Scientist: Which surface of the target does this antibody Fv cover?

Colleague: Several strands and nearby loops of a Flavobacterium DUF4488 domain-containing protein. Every structure and outcome here reflects a computed view of the interface rather than an experiment.

Scientist: The target is MNFTKNIFIGILFLYITTMSSQTTTSYLETNIQQHIVNKYWSNEAGTTGKVVLYFGQNQLSTYINQKKFGSGNYYFTNISCNDSSSIFDNSKIGNSSSGNYIKTDRYCYLIEISTNLQQIRMKKSYDNKWQTFYLLNNPNLPN

The starting Fv is VH: QVQLQESGAELVRPGASVKLSCKASGYTLTDYITNWVKQRPGQGLEWIGNIFLLLDKINYNQKFKDKATLTVDKSSNTAYIQLSSPTSEDSAVYYCTRSLKDDNYWGQGTTLTVSA VL: DIQLTQSPALMSASPGEKVTMTCSASSSVDDLYWYQQKPRSSPKPWIYLASKLYSGVPARFSGSGSGTSYSLTISSMEAEDAATYYCQQMLLERTTFGGGTKLELK

Predicted structure:
């Protein structure tokens, strides 16, 4: 068995598997916030998941196992940001600015919404992995 | 029944790295936030940090960022705190907790003594 | 970080007295917790959501407040209430404890 040949076959298999497992889901980067704000987004499709996000007018709320963990000020922005170089701008709270970045006190996230408006995906600006959340209609979540 | 069982008391020499454990039973540890709290003798409570792997988050109090390393072993359902280069100031009781609203569970605490 | 300042740091009360202690936050918090701790024991959850008692907490305890100002009240002091009380706030990325109020039996 040739070690180099087996590595190449493995790499090719990963590419083929990636291409054949690629979702047809397309994502939008612009004009997205009106479709995200005032809605609940579950980490599990079709049910209230273990993590639910609520994008309020001024605050992003996180629910863990159907209990409100907390809320924090946030805003959308079109300014690329990362955790170490970005300063939280209190004047942008209330979703008066737009963009495909979410700025919280300590973190900056890329955010996109699917073209059918049923999914969002988020990742930290320095991360390579997206985390997907699904639109959740009328959840009964306690304060 | 939810329980957090911490490792037994430790006596270590300065500089010898130490790892304290917190075994969870009655729930899957990675589905919840695990906090670590320090209390020196006769002093108040200090939050060290937390770990929440559902969101790939590990957060540290800036004071402990270069002192503590938080990990979880999923197969044993156990959380760990590792303390680097311990000094006498690290002598304390260390608590692990799972706390959110009405669900608020504390381990019994592990006493760490760093001998002079 | 949100700083929690508890007042007073030390107080005493006779049996039957009303006791009130405070916890002030440097900025608004959503959910304030209180803990009771006796010597050589782990902290015990006492109050959550500023005013809700955990199971087993005596009804003479109450909590109140919102925003940046919170209090814990004992309507009638009992000897077993002598302890140190801590307030706590919890954010997704950071938790803070107050410095504690030590309550002694007079």
């Amino acid at each position: 068995m040739n070690f180099t040949k087996n590595i190449f076959i493995g790499i090719l298999f990963l590419y083929i598997t990636t291409m054949s497992s690629q979702t047809t889901t397309s994502y939008l980067e612009t004009n997205i916030q009106q479709h995200i704000v005032n809605k609940y987004w579950s980490n599990e499709a079709g049910t209230t998941g273990k993590v639910v996000l609520y994008f309020g007018q001024n605050q992003l709320s996180t629910y863990i196992n159907q209990k409100k963990f907390g809320s924090g000020n946030y805003y959308f922005t079109n300014i690329s940001c990362n955790d170490s170089s970005s300063i939280f701008d209190n004047s942008k709270i209330g979703n008066s600015s737009s963009g495909n970045y979410i700025k919280t006190d300590r973190y900056c996230y890329l955010i996109e919404i699917s073209t059918n408006l049923q999914q969002i995906r988020m990742k930290k600006s320095y991360d390579n992995k997206w985390q997907t959340f699904y639109l959740l209609n009328n959840p009964n979540l306690p304060n | 029944q939810v329980q957090l069982q911490e490792s037994g008391a430790e006596l270590v020499r300065p500089g010898a790295s130490v790892k304290l454990s917190c075994k969870a039973s009655g729930y899957t540890l990675t589905d919840y936030i695990t906090n670590w709290v320090k209390q020196r003798p006769g002093q108040g409570l200090e939050w060290i940090g937390n770990i929440f792997l559902l969101l790939d988050k590990i957060n540290y109090n800036q004071k402990f960022k270069d002192k503590a390393t938080l990990t979880v072993d999923k197969s044993s359902n156990t959380a760990y705190i590792q303390l680097s280069s311990p000094t006498s100031e690290d002598s304390a009781v260390y608590y692990c907790t799972r706390s959110l609203k009405d669900d608020n569970y504390w381990g019994q605490g592990t006493t760490l003594t760093v001998s002079a | 970080d949100i700083q929690l300042t508890q007042s007073p740091a030390l107080m005493s009360a006779s049996p039957g007295e009303k006791v009130t202690m405070t916890c002030s936050a440097s900025s608004s918090v959503d959910d304030l917790y209180w803990y009771q701790q006796k010597p050589r024991s782990s902290p015990k959850p006492w109050i959550y959501l500023a005013s809700k008692l955990y199971s087993g907490v005596p009804a003479r305890f109450s909590g109140s407040g919102s925003g940046t100002s919170y209090s814990l009240t004992i309507s009638s002091m009992e000897a077993e209430d002598a302890a140190t009380y801590y307030c706590q706030q919890m954010l997704l990325e950071r938790t803070t404890f107050g410095g504690g109020t030590k309550l002694e039996l007079k």

Numbering runs sequentially along each chain, and residues not marked heavy or light are the target's. Is heavy D102G + light L92A bad news for binding?

Colleague: Yes, predicted binding suffers, and the binder has no reliable placement. Heavy D102 formed a salt bridge with K67, and light L92 rested against F69. Losing either the charge or the nonpolar bulk could matter.

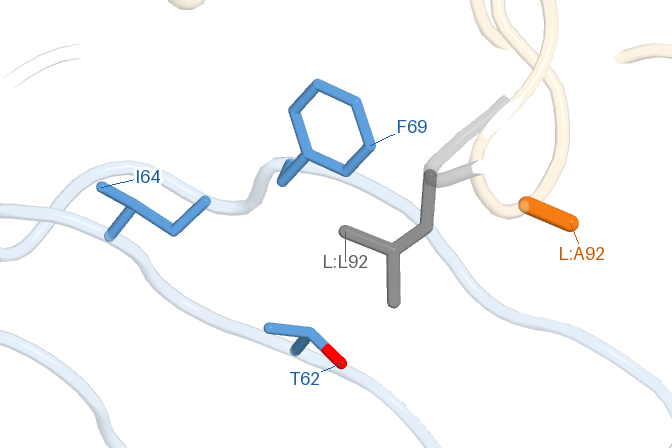
Light L92A near T62, I64 and F69, overlaid on the earlier pose, with the old side chain gray, the new orange and target residues blue. These views use one predicted model apiece and draw its polar contacts as dashes; the text counts only contacts that most of the models share.

Scientist: Does heavy D103E + heavy N104D make a better or worse binder?

Colleague: A worse one, predictions say, with an uncertain pose. Heavy D103 also paired with K67, while heavy N104 had no lasting contact. Glutamate keeps the charge, so its length or the extra acid next door may interfere.

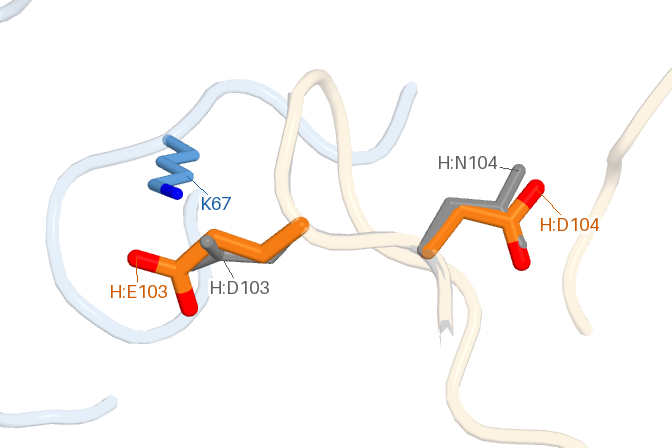
Heavy D103E + heavy N104D near K67, overlaid on the earlier pose.

Scientist: What happens with heavy L54W + heavy L55N?

Colleague: Predicted binding goes down, and no clear pose emerges. Both CDR-H2 leucines touched V51, with heavy L54 also reaching K50 and Q131. Tryptophan may crowd this patch, and asparagine is polar.

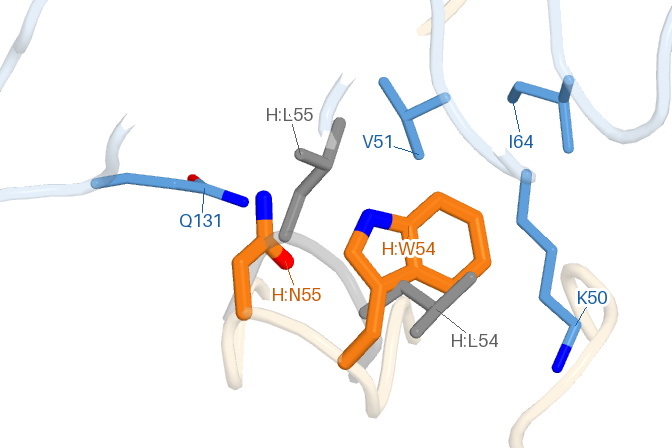
Heavy L54W + heavy L55N near K50, V51 and Q131, overlaid on the earlier pose.

Scientist: Will heavy Y32W + heavy F52Y bind worse?

Colleague: No, better in the prediction, making it the best design so far. Both positions stay aromatic, heavy 32 against N65 and heavy 52 against V51 and I64. Those unchanged partners leave the gain unexplained.

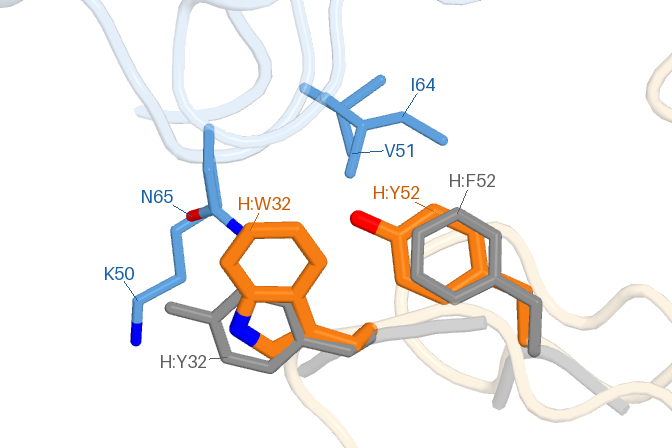
Heavy Y32W + heavy F52Y beside V51, I64 and N65.

Scientist: Building on that, is heavy D102M + light M90V bad news?

Colleague: Yes, predicted binding suffers badly, with no dependable pose. Methionine cannot keep the K67 salt bridge, and valine may fall short of F69, which light M90 touched.

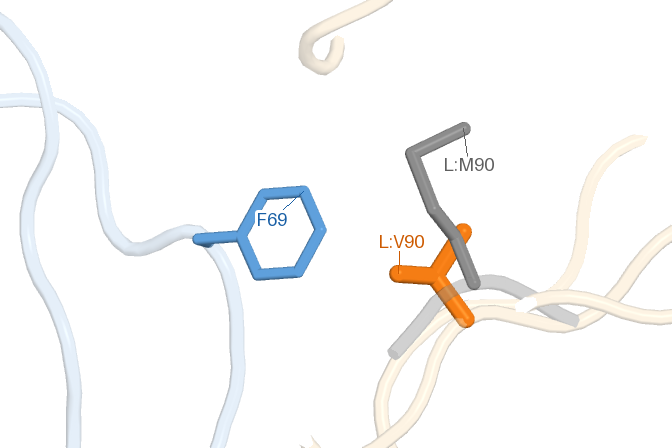
Light M90V near F69, overlaid on the earlier pose.

Scientist: Better or worse with heavy D31E + light D30L?

Colleague: Much worse, as modelled, and the placement is doubtful. Heavy D31 lay against K50, its backbone hydrogen-bonding to N65, while light D30 grazed S71. A longer acid may fit poorly, or the exposed leucine may be responsible.

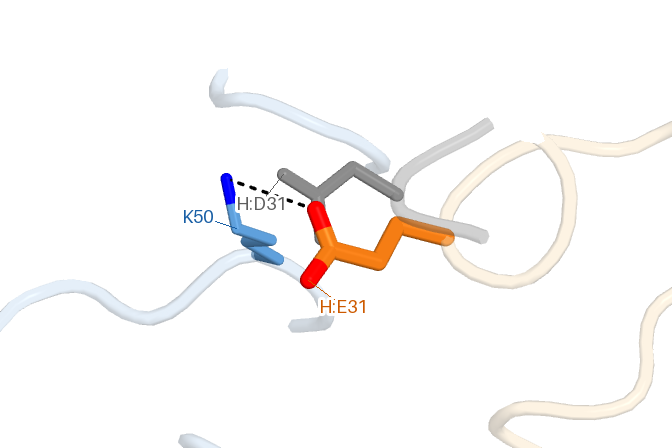
Heavy D31E beside K50.

Scientist: What happens with light L91S + light R94Y?

Colleague: Predicted binding goes up, and this becomes the best design so far. In CDR-L3, light R94 pressed its positive charge against R106, whereas tyrosine just brushes D105 and R106. Light 91 stays marginal, skimming F69 and now S71. Heavy Y60 and light E93 gain hydrogen bonds with R106. Relieved repulsion is plausible, though neither swap appears alone.

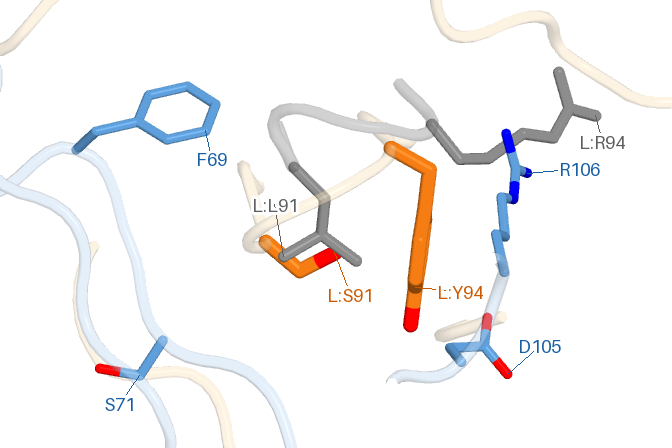
Light L91S + light R94Y near F69, S71, D105 and R106.

Scientist: From there, will heavy D31Y + heavy D56N bind worse?

Colleague: Yes, far worse by prediction, without a settled pose. Tyrosine gives up the salt bridge heavy D31 makes with K50 here. Heavy D56 bonded to K124 through its backbone, and asparagine removes a negative charge near that lysine.

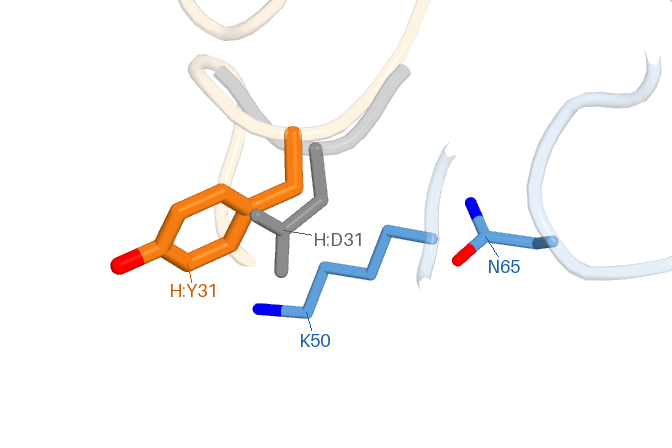
Heavy D31Y near K50 and N65, overlaid on the earlier pose.

Scientist: Is heavy D31Y + heavy N50V bad news?

Colleague: Yes, predicted binding falls sharply and the pose is unresolved. Heavy N50 only grazed F69, so suspicion falls on the shared swap and its lost K50 pairing, without proving it.

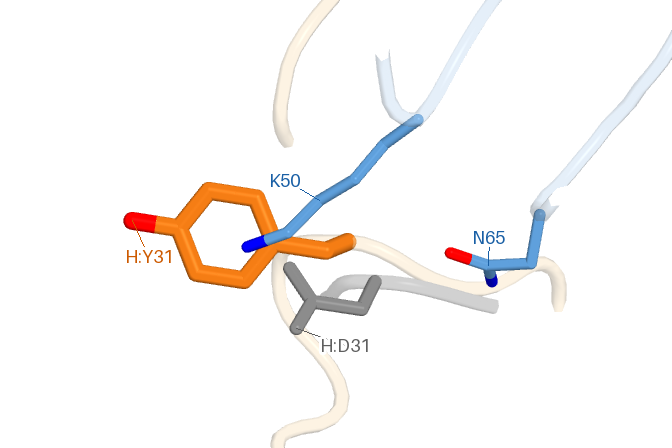
Heavy D31Y beside K50 and N65, superimposed on the earlier pose.

Scientist: Does heavy L55F + light Y94I make it better or worse?

Colleague: Much worse, computationally, with no trustworthy placement. Heavy L55 nestled against V51 and F133, where a rigid ring may not fit. Isoleucine also replaces the tyrosine bordering D105 and R106.

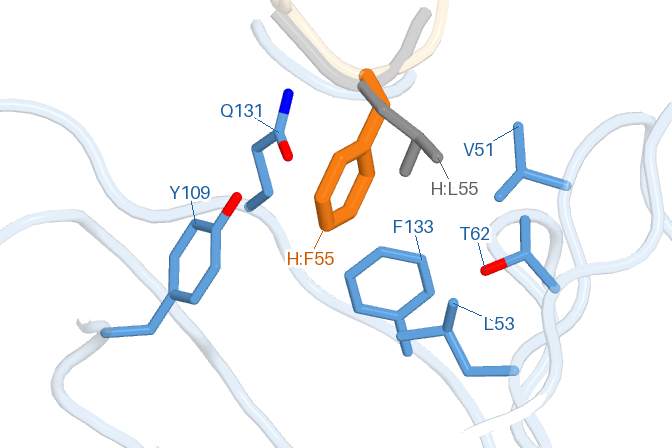
Heavy L55F among V51, Q131 and F133.

Scientist: What happens with heavy L55V + heavy D102E?

Colleague: Predicted binding drops steeply. Glutamate keeps the K67 salt bridge, but the shorter valine holds only V51 and loses F133. Heavy L54 loses V51 and Q131, and heavy D31 its bond to N65. New contacts with K124, S71 and D105 apparently cannot compensate.

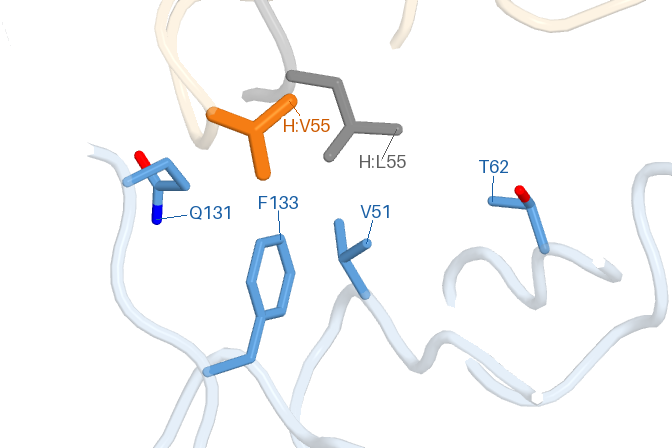
Heavy L55V near V51, Q131 and F133.

Scientist: Will heavy K101R + heavy D103L bind worse?

Colleague: Yes, far worse in the model, which cannot place it firmly. Heavy K101 lay along K67 and hydrogen-bonded to the K68 backbone. Arginine may disturb that, and leucine cannot replace heavy D103's salt bridge to K67.

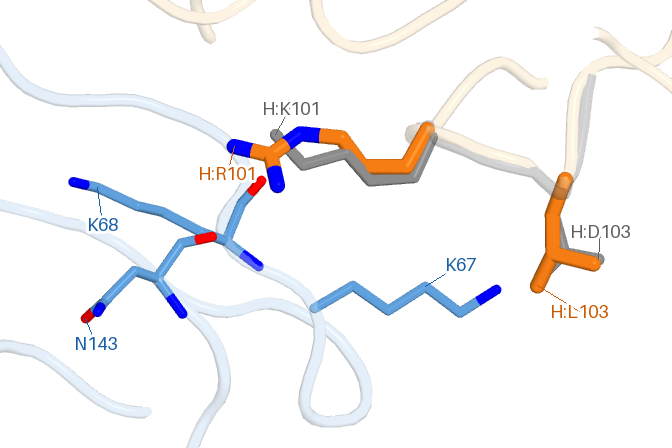
Heavy K101R + heavy D103L near K67 and K68, overlaid on the earlier pose.

Scientist: Is heavy Y52R + light Y94N bad news?

Colleague: Yes, predicted binding suffers greatly, leaving the pose unclear. Arginine brings charge where a ring covered nonpolar V51 and I64, probably a poor match. Losing the tyrosine beside R106 may contribute.

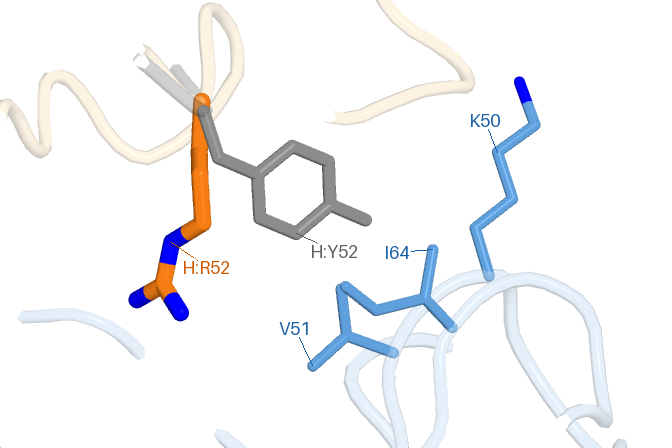
Heavy Y52R near K50, V51 and I64, overlaid on the earlier pose.

Scientist: Better or worse with heavy Y52F + heavy L100N?

Colleague: Better, by prediction, so it is now the best design so far. Phenylalanine keeps V51 and I64. In CDR-H3, asparagine retains K67 and F69 but releases I64, which heavy W32 now touches. Heavy K101 gains a bond to the F69 backbone, although heavy D31 and heavy L54 lose contacts. The loops may settle more comfortably, but neither swap can claim the credit.

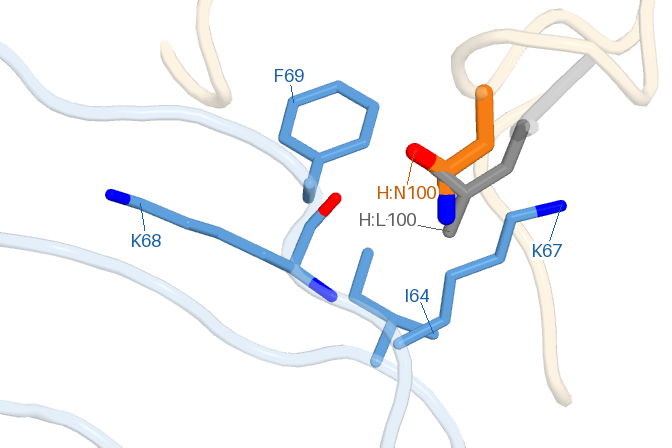
Heavy L100N beside I64, K67, K68 and F69.

Scientist: On that design, what happens with heavy D31S + light S91I?

Colleague: Predicted binding plunges, with no convincing pose. Serine forfeits the K50 salt bridge, and isoleucine adds bulk where light S91 skimmed F69. Either could hurt.

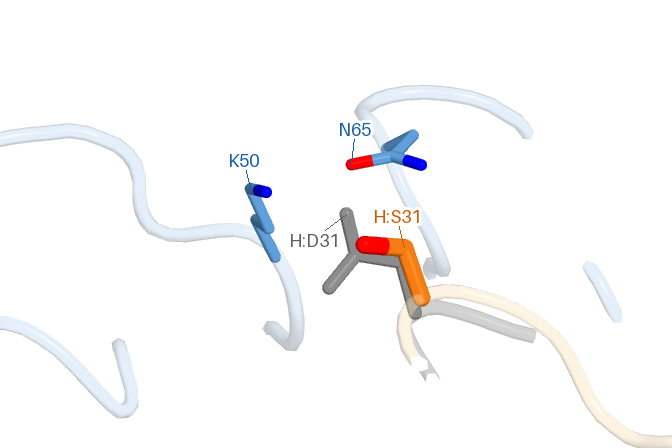
Heavy D31S near K50 and N65, overlaid on the earlier pose.

Scientist: Will heavy N100G + light E93L bind worse?

Colleague: Yes, it is expected to be far worse, and its position is uncertain. Glycine removes the side chain touching K67 and F69. Light E93 lay against R106 and Y107 and hydrogen-bonded to T104 and Y109, bonds a leucine side chain cannot make.

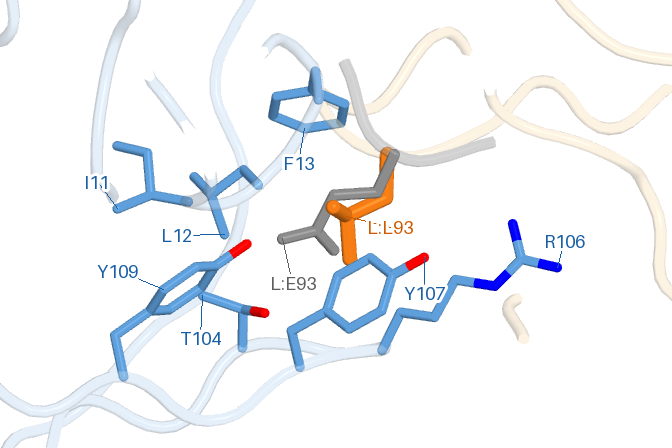
Light E93L near T104, R106, Y107 and Y109.

Scientist: Is heavy W32Y + heavy I33V + light L32I bad news?

Colleague: No, predicted binding rises, and these swaps are kept. Tyrosine still touches I64 and N65 and adds a hydrogen bond to N65, which may help. Valine keeps F69 but loses I64, and light D30 slips off S71. Light 32 has no lasting contact before or after.

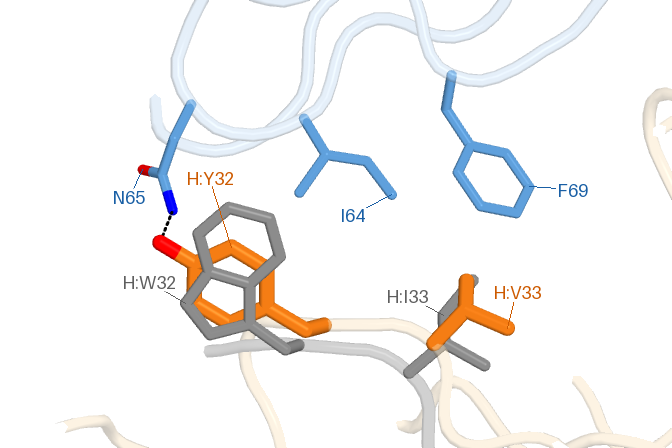
Heavy W32Y + heavy I33V beside I64, N65 and F69.

Scientist: Which design comes out best overall?

Colleague: That one, predicted to bind far better than the start, with a confident interface. It carries heavy I33V + heavy L100N + light L32I + light L91S + light R94Y, while heavy 32 and heavy 52 have reverted.

Its sequence is VH: QVQLQESGAELVRPGASVKLSCKASGYTLTDYVTNWVKQRPGQGLEWIGNIFLLLDKINYNQKFKDKATLTVDKSSNTAYIQLSSPTSEDSAVYYCTRSNKDDNYWGQGTTLTVSA VL: DIQLTQSPALMSASPGEKVTMTCSASSSVDDIYWYQQKPRSSPKPWIYLASKLYSGVPARFSGSGSGTSYSLTISSMEAEDAATYYCQQMSLEYTTFGGGTKLELK

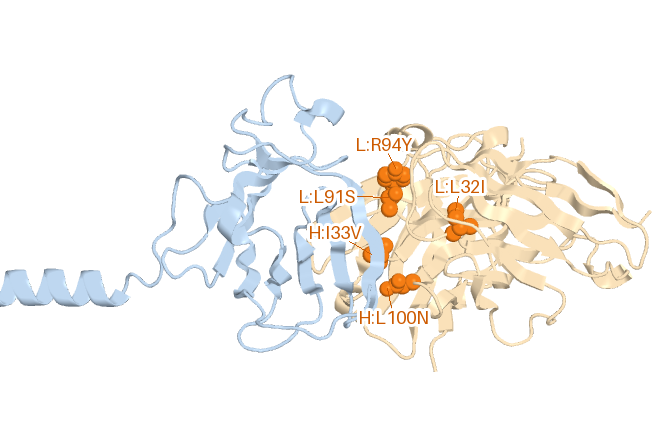
The final complex, with the target pale blue, the binder pale orange and side chains differing from the start as orange spheres.

Scientist: So what does this target want?

Colleague: The predictions favor aspartates facing its lysines: heavy D31 at K50, and heavy D102 and heavy D103 at K67. They favor an aromatic at heavy 52 over V51 and I64, another at heavy 32 beside N65, and leucines at heavy 54 and heavy 55 by V51. F69 takes modest side chains, namely heavy V33, heavy N100 and light M90. Around R106, the preference is polar light E93 and uncharged light Y94.

Swaps always come in groups here, so single-position lessons remain inferences. Still, the predictions argue against removing or lengthening those aspartates, resizing heavy L55, or putting positive charge against R106 or the nonpolar V51 and I64 patch.